# Designing a minibinder for a DUF503 domain-containing protein

The surface this binder covers is a patch of β-strands, bordered by loops and a helix, on a DUF503 domain-containing protein from a Clostridiales bacterium. Leucines lie there among glutamates, an arginine and a histidine. The 93-residue minibinder meets the patch with its second and third helices.

Target sequence: MRHRSGGLPGREGGGRDRGLHRGGGPGLIVGTCLLRLHLSEARSLKDKRQVVTSLMTRLRTRFGVSVAELDEQETWQLATLGVACVSASETVCRRLLDNLVAWTERAGPFEVLEASIEIR

Starting binder: DIIEELRKLIKNPDLSKQLRTILQYLLKFLEKPPKSEREFIRRAEKFLRVLEKELENAKKEGNDPMYRALEKFYKKLEKYVRRRERRSRRRRR

The predicted pose of the binder on its target:
């Protein structure tokens, strides 16, 4: 165990954890959220596009996040959205994405089947 | 075992692509449920509503094999959710 002294030679050569930083300085945190939606009122691909486009715009405007539709199948009633945010703070990213999910669950005539948050 | 029943259903070739995808999301939810029983019940009820819609879709399309397979599973899932709801209420009393 040779990590107490400054300048330990082995730290750069391998075994670095996380790969972001070590010295207690701020790091880059990327938060992501995968939203899988059931669009119970959609009756066509046109209806789906209108609902999804509106939701994506509202998410960008309200939360300042990056949003994209990720998995578009030939199904009118399913949509998958990807969301990303950046911050210096894991807590800030987590709270923003939690609020975004809660808001989305109330936002329209659709069900959120899955909301997967990852902090990177 | 509700999860094993679901795994068998997901492999059924008679399922529409939409229904199979919904069931895969449900499997993920059941394999990693929220810690809160209140939150589990709330989310499980969303899946029950969605599966009711899929039963109606199968009936309207005349897809009897899909309807029967899904109906059998739906009833088991409903019973499973109700049992957990009753247990949760007893613990709060």
């Amino acid at each position: 165990m040779r990590h107490r002294s400054g300048g330990l030679p082995g730290r750069e050569g391998g075994g670095r954890d996380r790969g972001l930083h070590r010295g207690g300085g701020p790091g880059l945190i990327v938060g992501t959220c995968l939203l899988r939606l059931h669009l119970s009122e959609a009756r066509s691909l046109k209806d789906k596009r209108q609902v999804v486009t509106s939701l994506m715009t509202r998410l960008r405007t309200r939360f300042g996040v990056s949003v994209a539709e990720l998995d578009e199948q030939e199904t009118w009633q399913l949509a998958t959205l990807g969301v990303a945010c950046v911050s210096a703070s894991e807590t800030v990213c987590r709270r923003l994405l939690d609020n975004l999910v809660a808001w989305t669950e109330r936002a329209g005539p659709f069900e959120v089947l899955e909301a997967s948050i990852e902090i990177r | 075992d509700i999860i094993e029943e679901l795994r068998k259903l997901i492999k059924n070739p008679d399922l529409s692509k939409q229904l199979r995808t919904i069931l895969q999301y449900l499997l993920k939810f059941l394999e990693k449920p929220p810690k809160s029983e209140r939150e589990f019940i709330r989310r499980a009820e969303k899946f029950l509503r969605v599966l009711e819609k899929e039963l109606e879709n199968a009936k309207k399309e005349g897809n009897d094999p899909m309807y029967r397979a899904l109906e059998k599973f739906y009833k088991k899932l409903e019973k499973y959710v109700r049992r957990r709801e009753r247990r949760s209420r007893r613990r709060r009393r």

None of these binders has been made or assayed; all structures and binding effects are computed. Each mutant is built on the running best and compared with it, and every mutation is in the binder.

## Helices 2 and 3 across the strands and loops

After p.Lys28Ser/p.Phe47Leu, how well does this binder bind?

Prediction: Probably far less well than before. In the starting design, Lys28 on helix 2 forms a salt bridge with target Glu114, while Phe47 on helix 3 rests against target Leu113. The mutant cannot be placed reliably on the target, so its contacts offer no explanation, and neither mutation can be blamed alone.

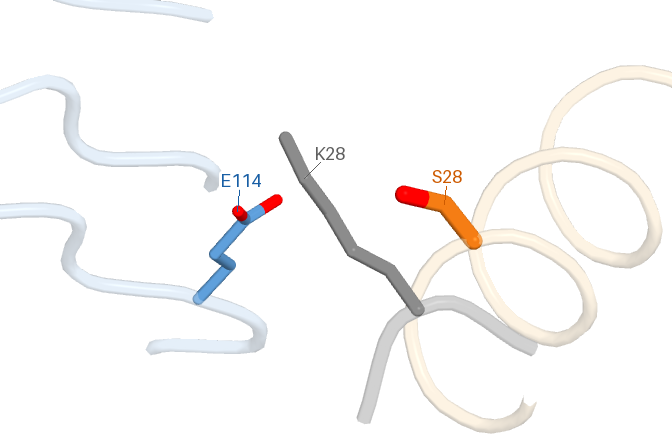
The p.Lys28Ser site beside target Glu114, with the old side chain in gray, the new one in orange and the target in blue. Only one of the repeated predictions is pictured each time, with dashes for its possible hydrogen bonds; the text follows the consensus of the predictions, so the two can differ.

What is the expected affinity change for p.Lys53Arg?

Prediction: None to speak of. Lys53 on helix 3 hydrogen-bonds to the backbone of target Ser40, whereas arginine forms a salt bridge with target Glu41. One polar contact seems to compensate for the other, and the starting design remains the running best.

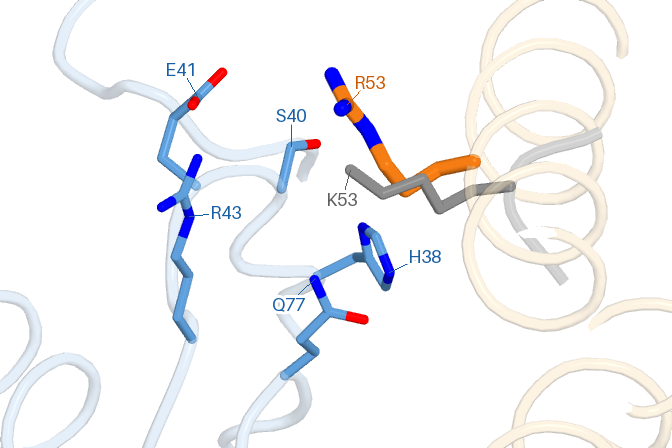
The p.Lys53Arg site with target His38, Ser40 and Glu41.

Should p.Tyr25Ile go into the affinity-maturation round?

Prediction: Yes; it seems to boost binding. Tyr25 on helix 2 lies against target Arg36 and Leu113 and hydrogen-bonds to the arginine. Isoleucine gives up that bond but keeps the packing. Elsewhere, binder Lys46 gains a hydrogen bond to the backbone of target Val112, and binder Lys53 settles against target Ser40. A compact hydrophobic side chain may let both helices sit better. This mutant becomes the running best.

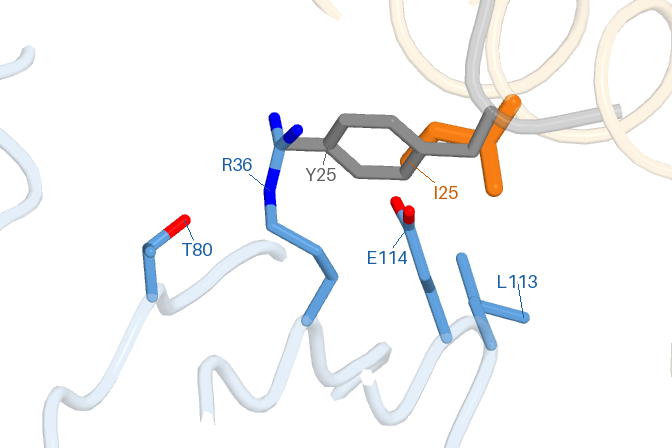
The p.Tyr25Ile site with target Arg36, Leu113 and Glu114.

With p.Gln18Thr added, how well does the binder hold on?

Prediction: Probably better than before. Gln18 on helix 2 touches target Thr75, Gln77 and Leu78, and hydrogen-bonds to both the backbone and side chain of that glutamine. Threonine keeps the same neighbors without those bonds, and binder Asn57 also loses its bond to target Gln77. The contacts do not explain the gain, though a shorter side chain may be easier to fit beside this loop. The running best now carries Thr18 and Ile25.

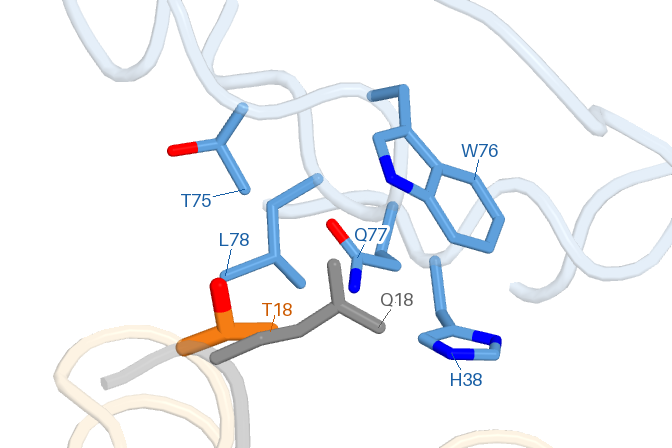
The p.Gln18Thr site with target Thr75, Gln77 and Leu78.

## The charged side chains of helix 3

What affinity change should we expect from p.Lys53Arg on this background?

Prediction: Hardly any. Lys53 leans on target His38, close to the like charge of target Arg43. Arginine keeps the histidine contact and adds packing and a hydrogen bond with target Ser40. Such a bond may do little more than replace one to water. Lys53 stays.

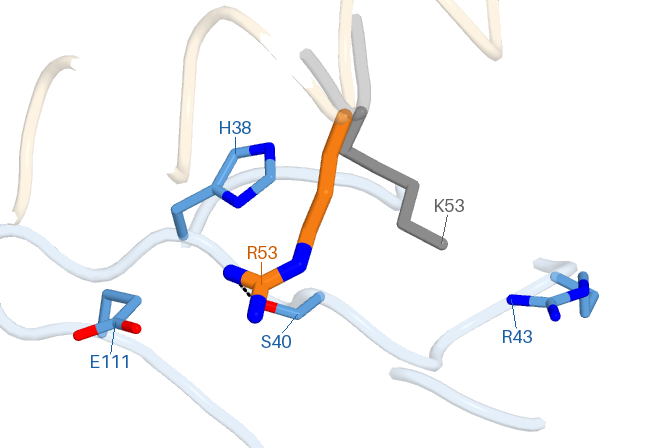
The p.Lys53Arg site with target His38, Ser40 and Arg43.

Does p.Arg49Lys belong in the maturation round?

Prediction: It is optional; binding seems unaffected. Lysine preserves the salt bridge that Arg49 makes with target Glu111, although binder Lys46 loses its contacts with target Glu111 and Val112. Either positive side chain appears adequate here, and the running best keeps Arg49.

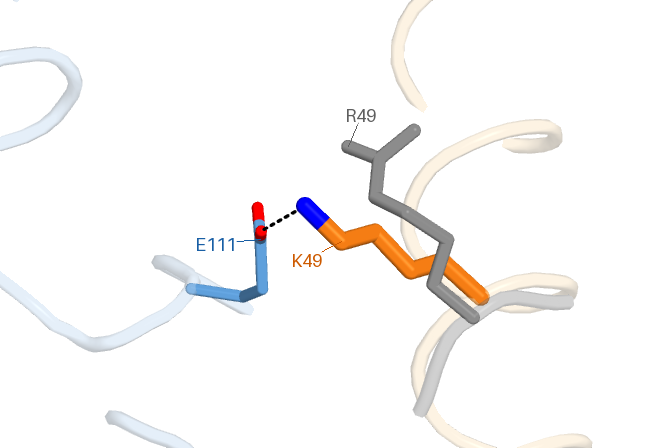
The p.Arg49Lys site with target Glu111.

After p.Lys46Ser, how well does the binder bind?

Prediction: Probably about as well as before. Lys46 pairs with target Glu105, touches target Glu111 and hydrogen-bonds to the backbone of target Val112. Serine reaches only Glu111, with which it forms a hydrogen bond. Binder Arg43, however, takes over the vacated salt bridge and backbone bond, which plausibly offsets the loss. The mutation is not kept.

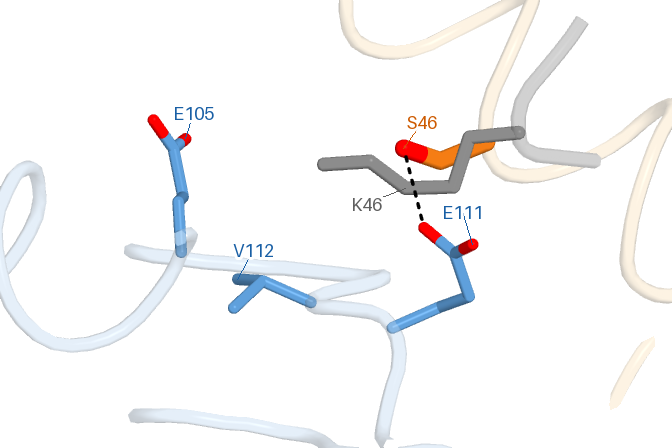
The p.Lys46Ser site with target Glu105, Glu111 and Val112.

What is the expected affinity change for p.Glu54Phe?

Prediction: A decrease. Glu54 hydrogen-bonds to target His38. Phenylalanine cannot make that bond and only grazes target His38 and Gln77. The binder shifts, bringing its Ile22 onto target Leu113 while its Val50 leaves that leucine and its Lys53 leaves the histidine. The glutamate, which stays, may help position helix 3.

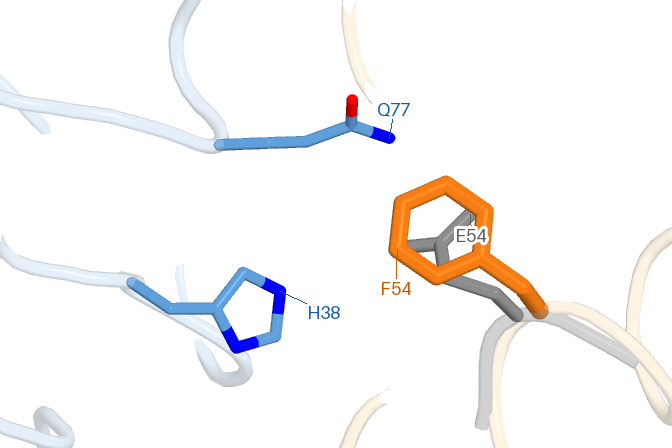
The p.Glu54Phe site with target His38 and Gln77, the old binder overlaid on the new pose.

Is p.Arg42Tyr worth including in affinity maturation?

Prediction: It is optional, with no apparent effect on binding. Arg42 forms a salt bridge with Glu105 on the target's helix, which tyrosine merely brushes. That bridge may be dispensable because binder Lys46 also pairs with the glutamate. The running best is unchanged.

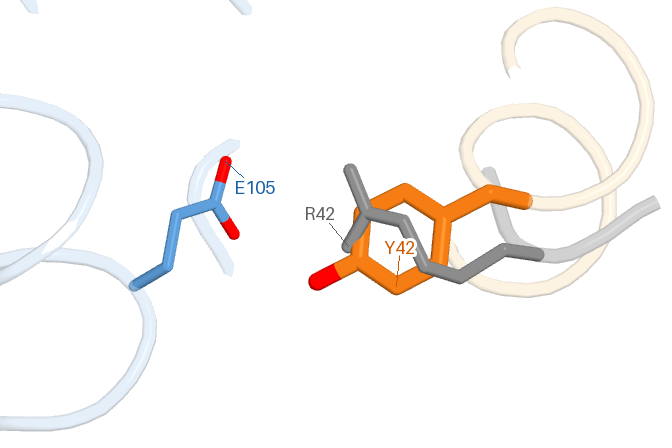
The p.Arg42Tyr site with target Glu105.

## The strand surface around target His38 and Leu113

How well does the binder bind after p.Ile25Tyr/p.Glu71Asn?

Prediction: Probably less well. Restoring tyrosine brings back the hydrogen bond to target Arg36 and adds contact with target Glu114, but binder Lys46 loses its bond to the backbone of target Val112. Position 71, on helix 4, has no lasting target contact in either form. Given the earlier single mutation at position 25, tyrosine is the likelier cause. Neither mutation is kept.

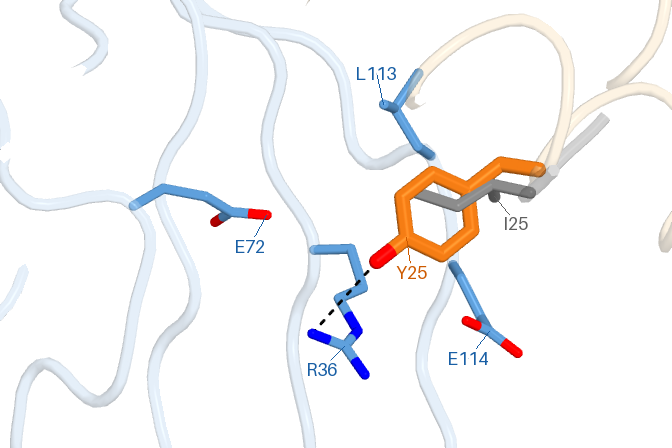
The p.Ile25Tyr site with target Arg36, Leu113 and Glu114.

What should p.Glu54Asp do to affinity?

Prediction: Lower it. Aspartate keeps the charge but is one methylene shorter, and the hydrogen bond to target His38 gives way to a glancing contact. As with phenylalanine, binder Val50 leaves target Leu113 and binder Lys53 leaves target His38. Charge alone is apparently insufficient without the reach to make the bond, so Glu54 stays.

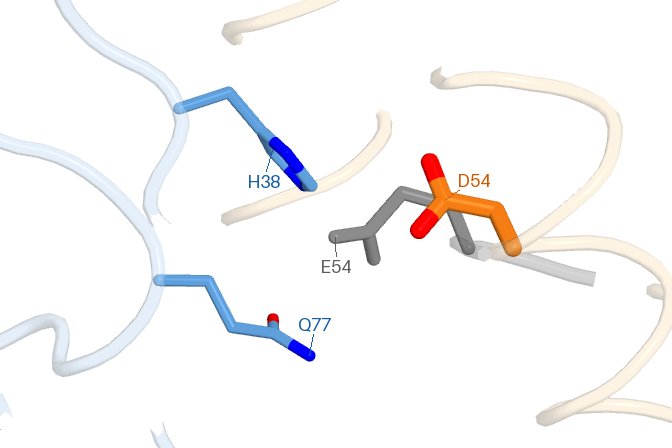
The p.Glu54Asp site with target His38 and Gln77.

Should p.Thr18Trp/p.Phe47Ile enter the maturation round?

Prediction: No; the pair seems to undermine binding severely. Tryptophan keeps Thr18's contacts with target Gln77 and Leu78 but trades target Thr75 for His38. Isoleucine loses the hold that Phe47 has on target Leu113. Binder Ile22, Lys46 and Val50 each lose a contact too. Extra bulk at the loop, a gap over the strand, or both could be responsible. The pair is dropped.

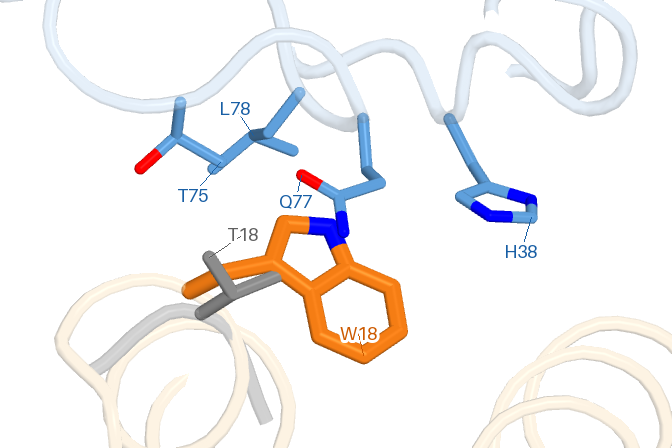
The p.Thr18Trp site with target His38, Thr75, Gln77 and Leu78.

After p.Arg42Asp/p.Arg49His, how well does the binder hold on?

Prediction: Probably less well than before. The arginines form salt bridges with target Glu105 and Glu111, respectively. Asp42 finds no stable partner, and His49 touches Glu111 without pairing with its charge. Binder Lys46 also loses its backbone bond to target Val112. Making helix 3 less positive likely suits this acidic stretch poorly, though the two effects cannot be separated. Both arginines stay.

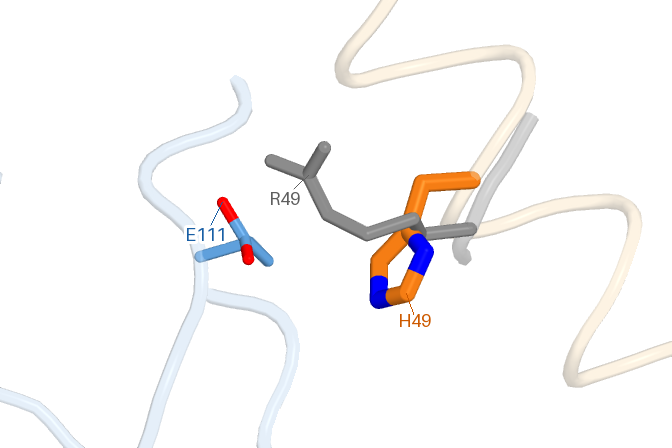
The p.Arg49His site with target Glu111.

What is the expected affinity change for p.Phe47Val?

Prediction: A large decrease. The phenylalanine ring rests on target Leu113, while valine makes no sustained contact with the target. Binder Thr18 also leaves target Thr75, and binder Lys53 leaves target His38. This mutant isolates position 47 and suggests that a short, branched side chain cannot span the distance to the strand. The running best stands.

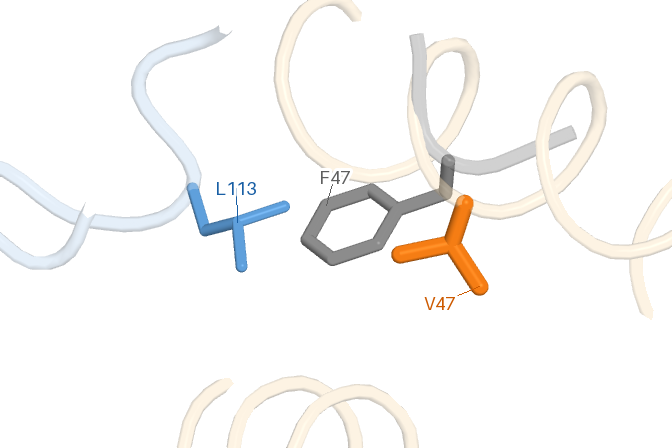
The p.Phe47Val site with target Leu113.

Should affinity maturation take up p.Lys46Ala/p.Phe47His?

Prediction: Yes; the pair seems to strengthen binding. Like phenylalanine, histidine lays a flat ring against target Leu113, and it also hydrogen-bonds to that residue's backbone. Alanine retains only the contact with target Glu111, while binder Arg43 assumes the lysine's bonds to target Glu105 and Val112. The same handover brings no predicted gain with Ser46, which hints at a role for histidine, but neither mutation is tried alone. Both join the running best.

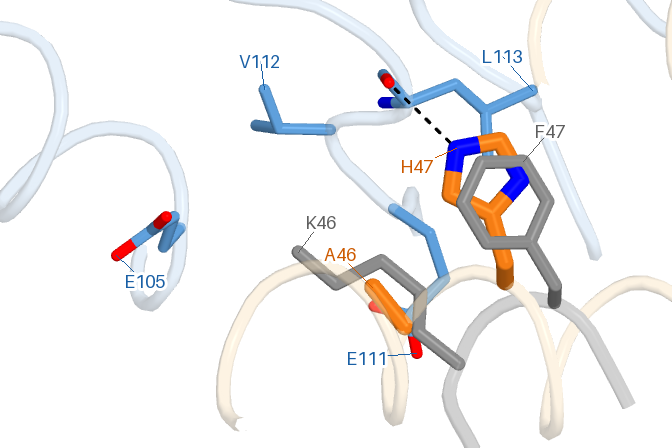
The p.Lys46Ala/p.Phe47His sites with target Glu105, Glu111, Val112 and Leu113.

After p.Arg43Gln, how well does this binder bind?

Prediction: Probably less well than before. Binder Arg43 on helix 3 now pairs with target Glu105, bonds to the backbone of target Val112 and lies along target Val112 and Leu113. With the shorter, neutral glutamine, the binder adopts a different pose, in which Gln43 hydrogen-bonds to target Arg60. The arginine's length and charge seem to anchor the helix, and it is retained.

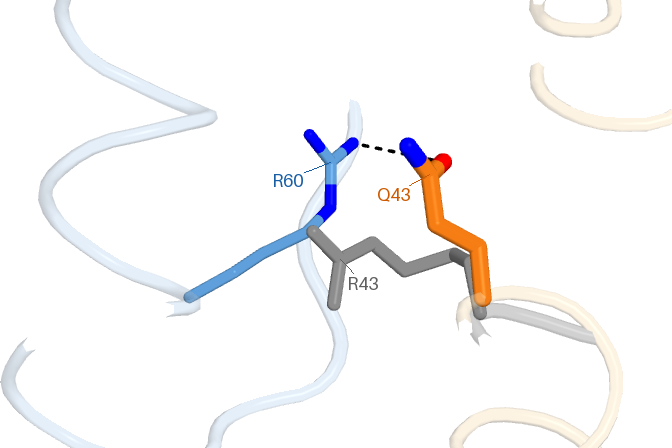
The p.Arg43Gln site with target Arg60, the old binder overlaid on the new pose.

## Helix 2 beside target Gln73 and Leu78

What affinity change do we expect from p.Lys17Pro?

Prediction: None of note. Lys17 has no regular partner on the target. Proline just skims target Gln73, to which binder Thr21 gains a hydrogen bond. Proline often disrupts helices but may be tolerated this close to the start of one. The mutation is not carried forward.

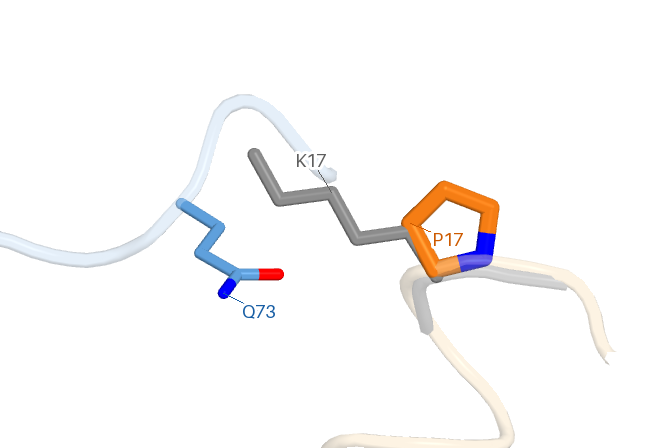
The p.Lys17Pro site with target Gln73.

Should p.Thr21Gln go into the maturation round?

Prediction: It is optional; binding looks much the same. Threonine and glutamine both rest against target Leu78, although binder Thr18 loses touch with that leucine in the mutant. The longer side chain finds no new partner, and Thr21 stays.

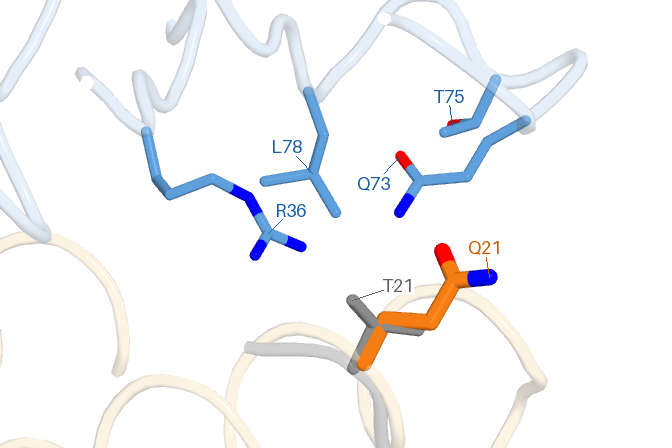
The p.Thr21Gln site with target Arg36, Gln73, Thr75 and Leu78.

## The whole interface

The best design overall carries p.Gln18Thr/p.Tyr25Ile/p.Lys46Ala/p.Phe47His. It is predicted to bind far better than the starting design, and its interface is modelled with confidence.

Final binder: DIIEELRKLIKNPDLSKTLRTILQILLKFLEKPPKSEREFIRRAEAHLRVLEKELENAKKEGNDPMYRALEKFYKKLEKYVRRRERRSRRRRR

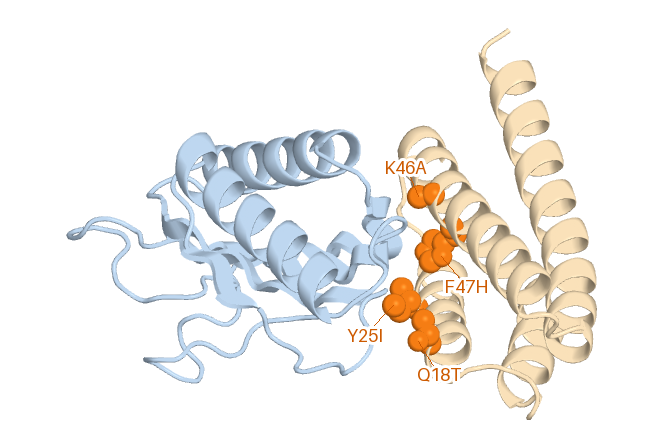
The final complex, with the target in pale blue, the binder in pale orange and the side chains that differ from the start as orange spheres.

So what does this target want from a binder? The predictions favor compact packing over target Leu78 and Leu113, supplied by binder Thr18, Thr21, Ile22, Ile25 and Val50. At binder position 47 they favor a ring that reaches target Leu113, with histidine also able to bond to its backbone.

Along the target's acidic stretch, they favor long, positive side chains: binder Arg43, beside a small residue at 46, to engage target Glu105 and the Val112 backbone, and arginine or lysine at 49 for target Glu111. At 54 they favor glutamate, which can reach and bond to target His38. Binder positions 17, 21, 42 and 53 tolerate the single mutations tried.

The predictions argue against tyrosine at 25, aspartate or phenylalanine at 54, glutamine at 43 once Lys46 is gone, and removing positive charge from 42 and 49 together. Above all, they disfavor aliphatic side chains at 47: every mutant carrying one is predicted to bind far worse, although only valine is tried alone.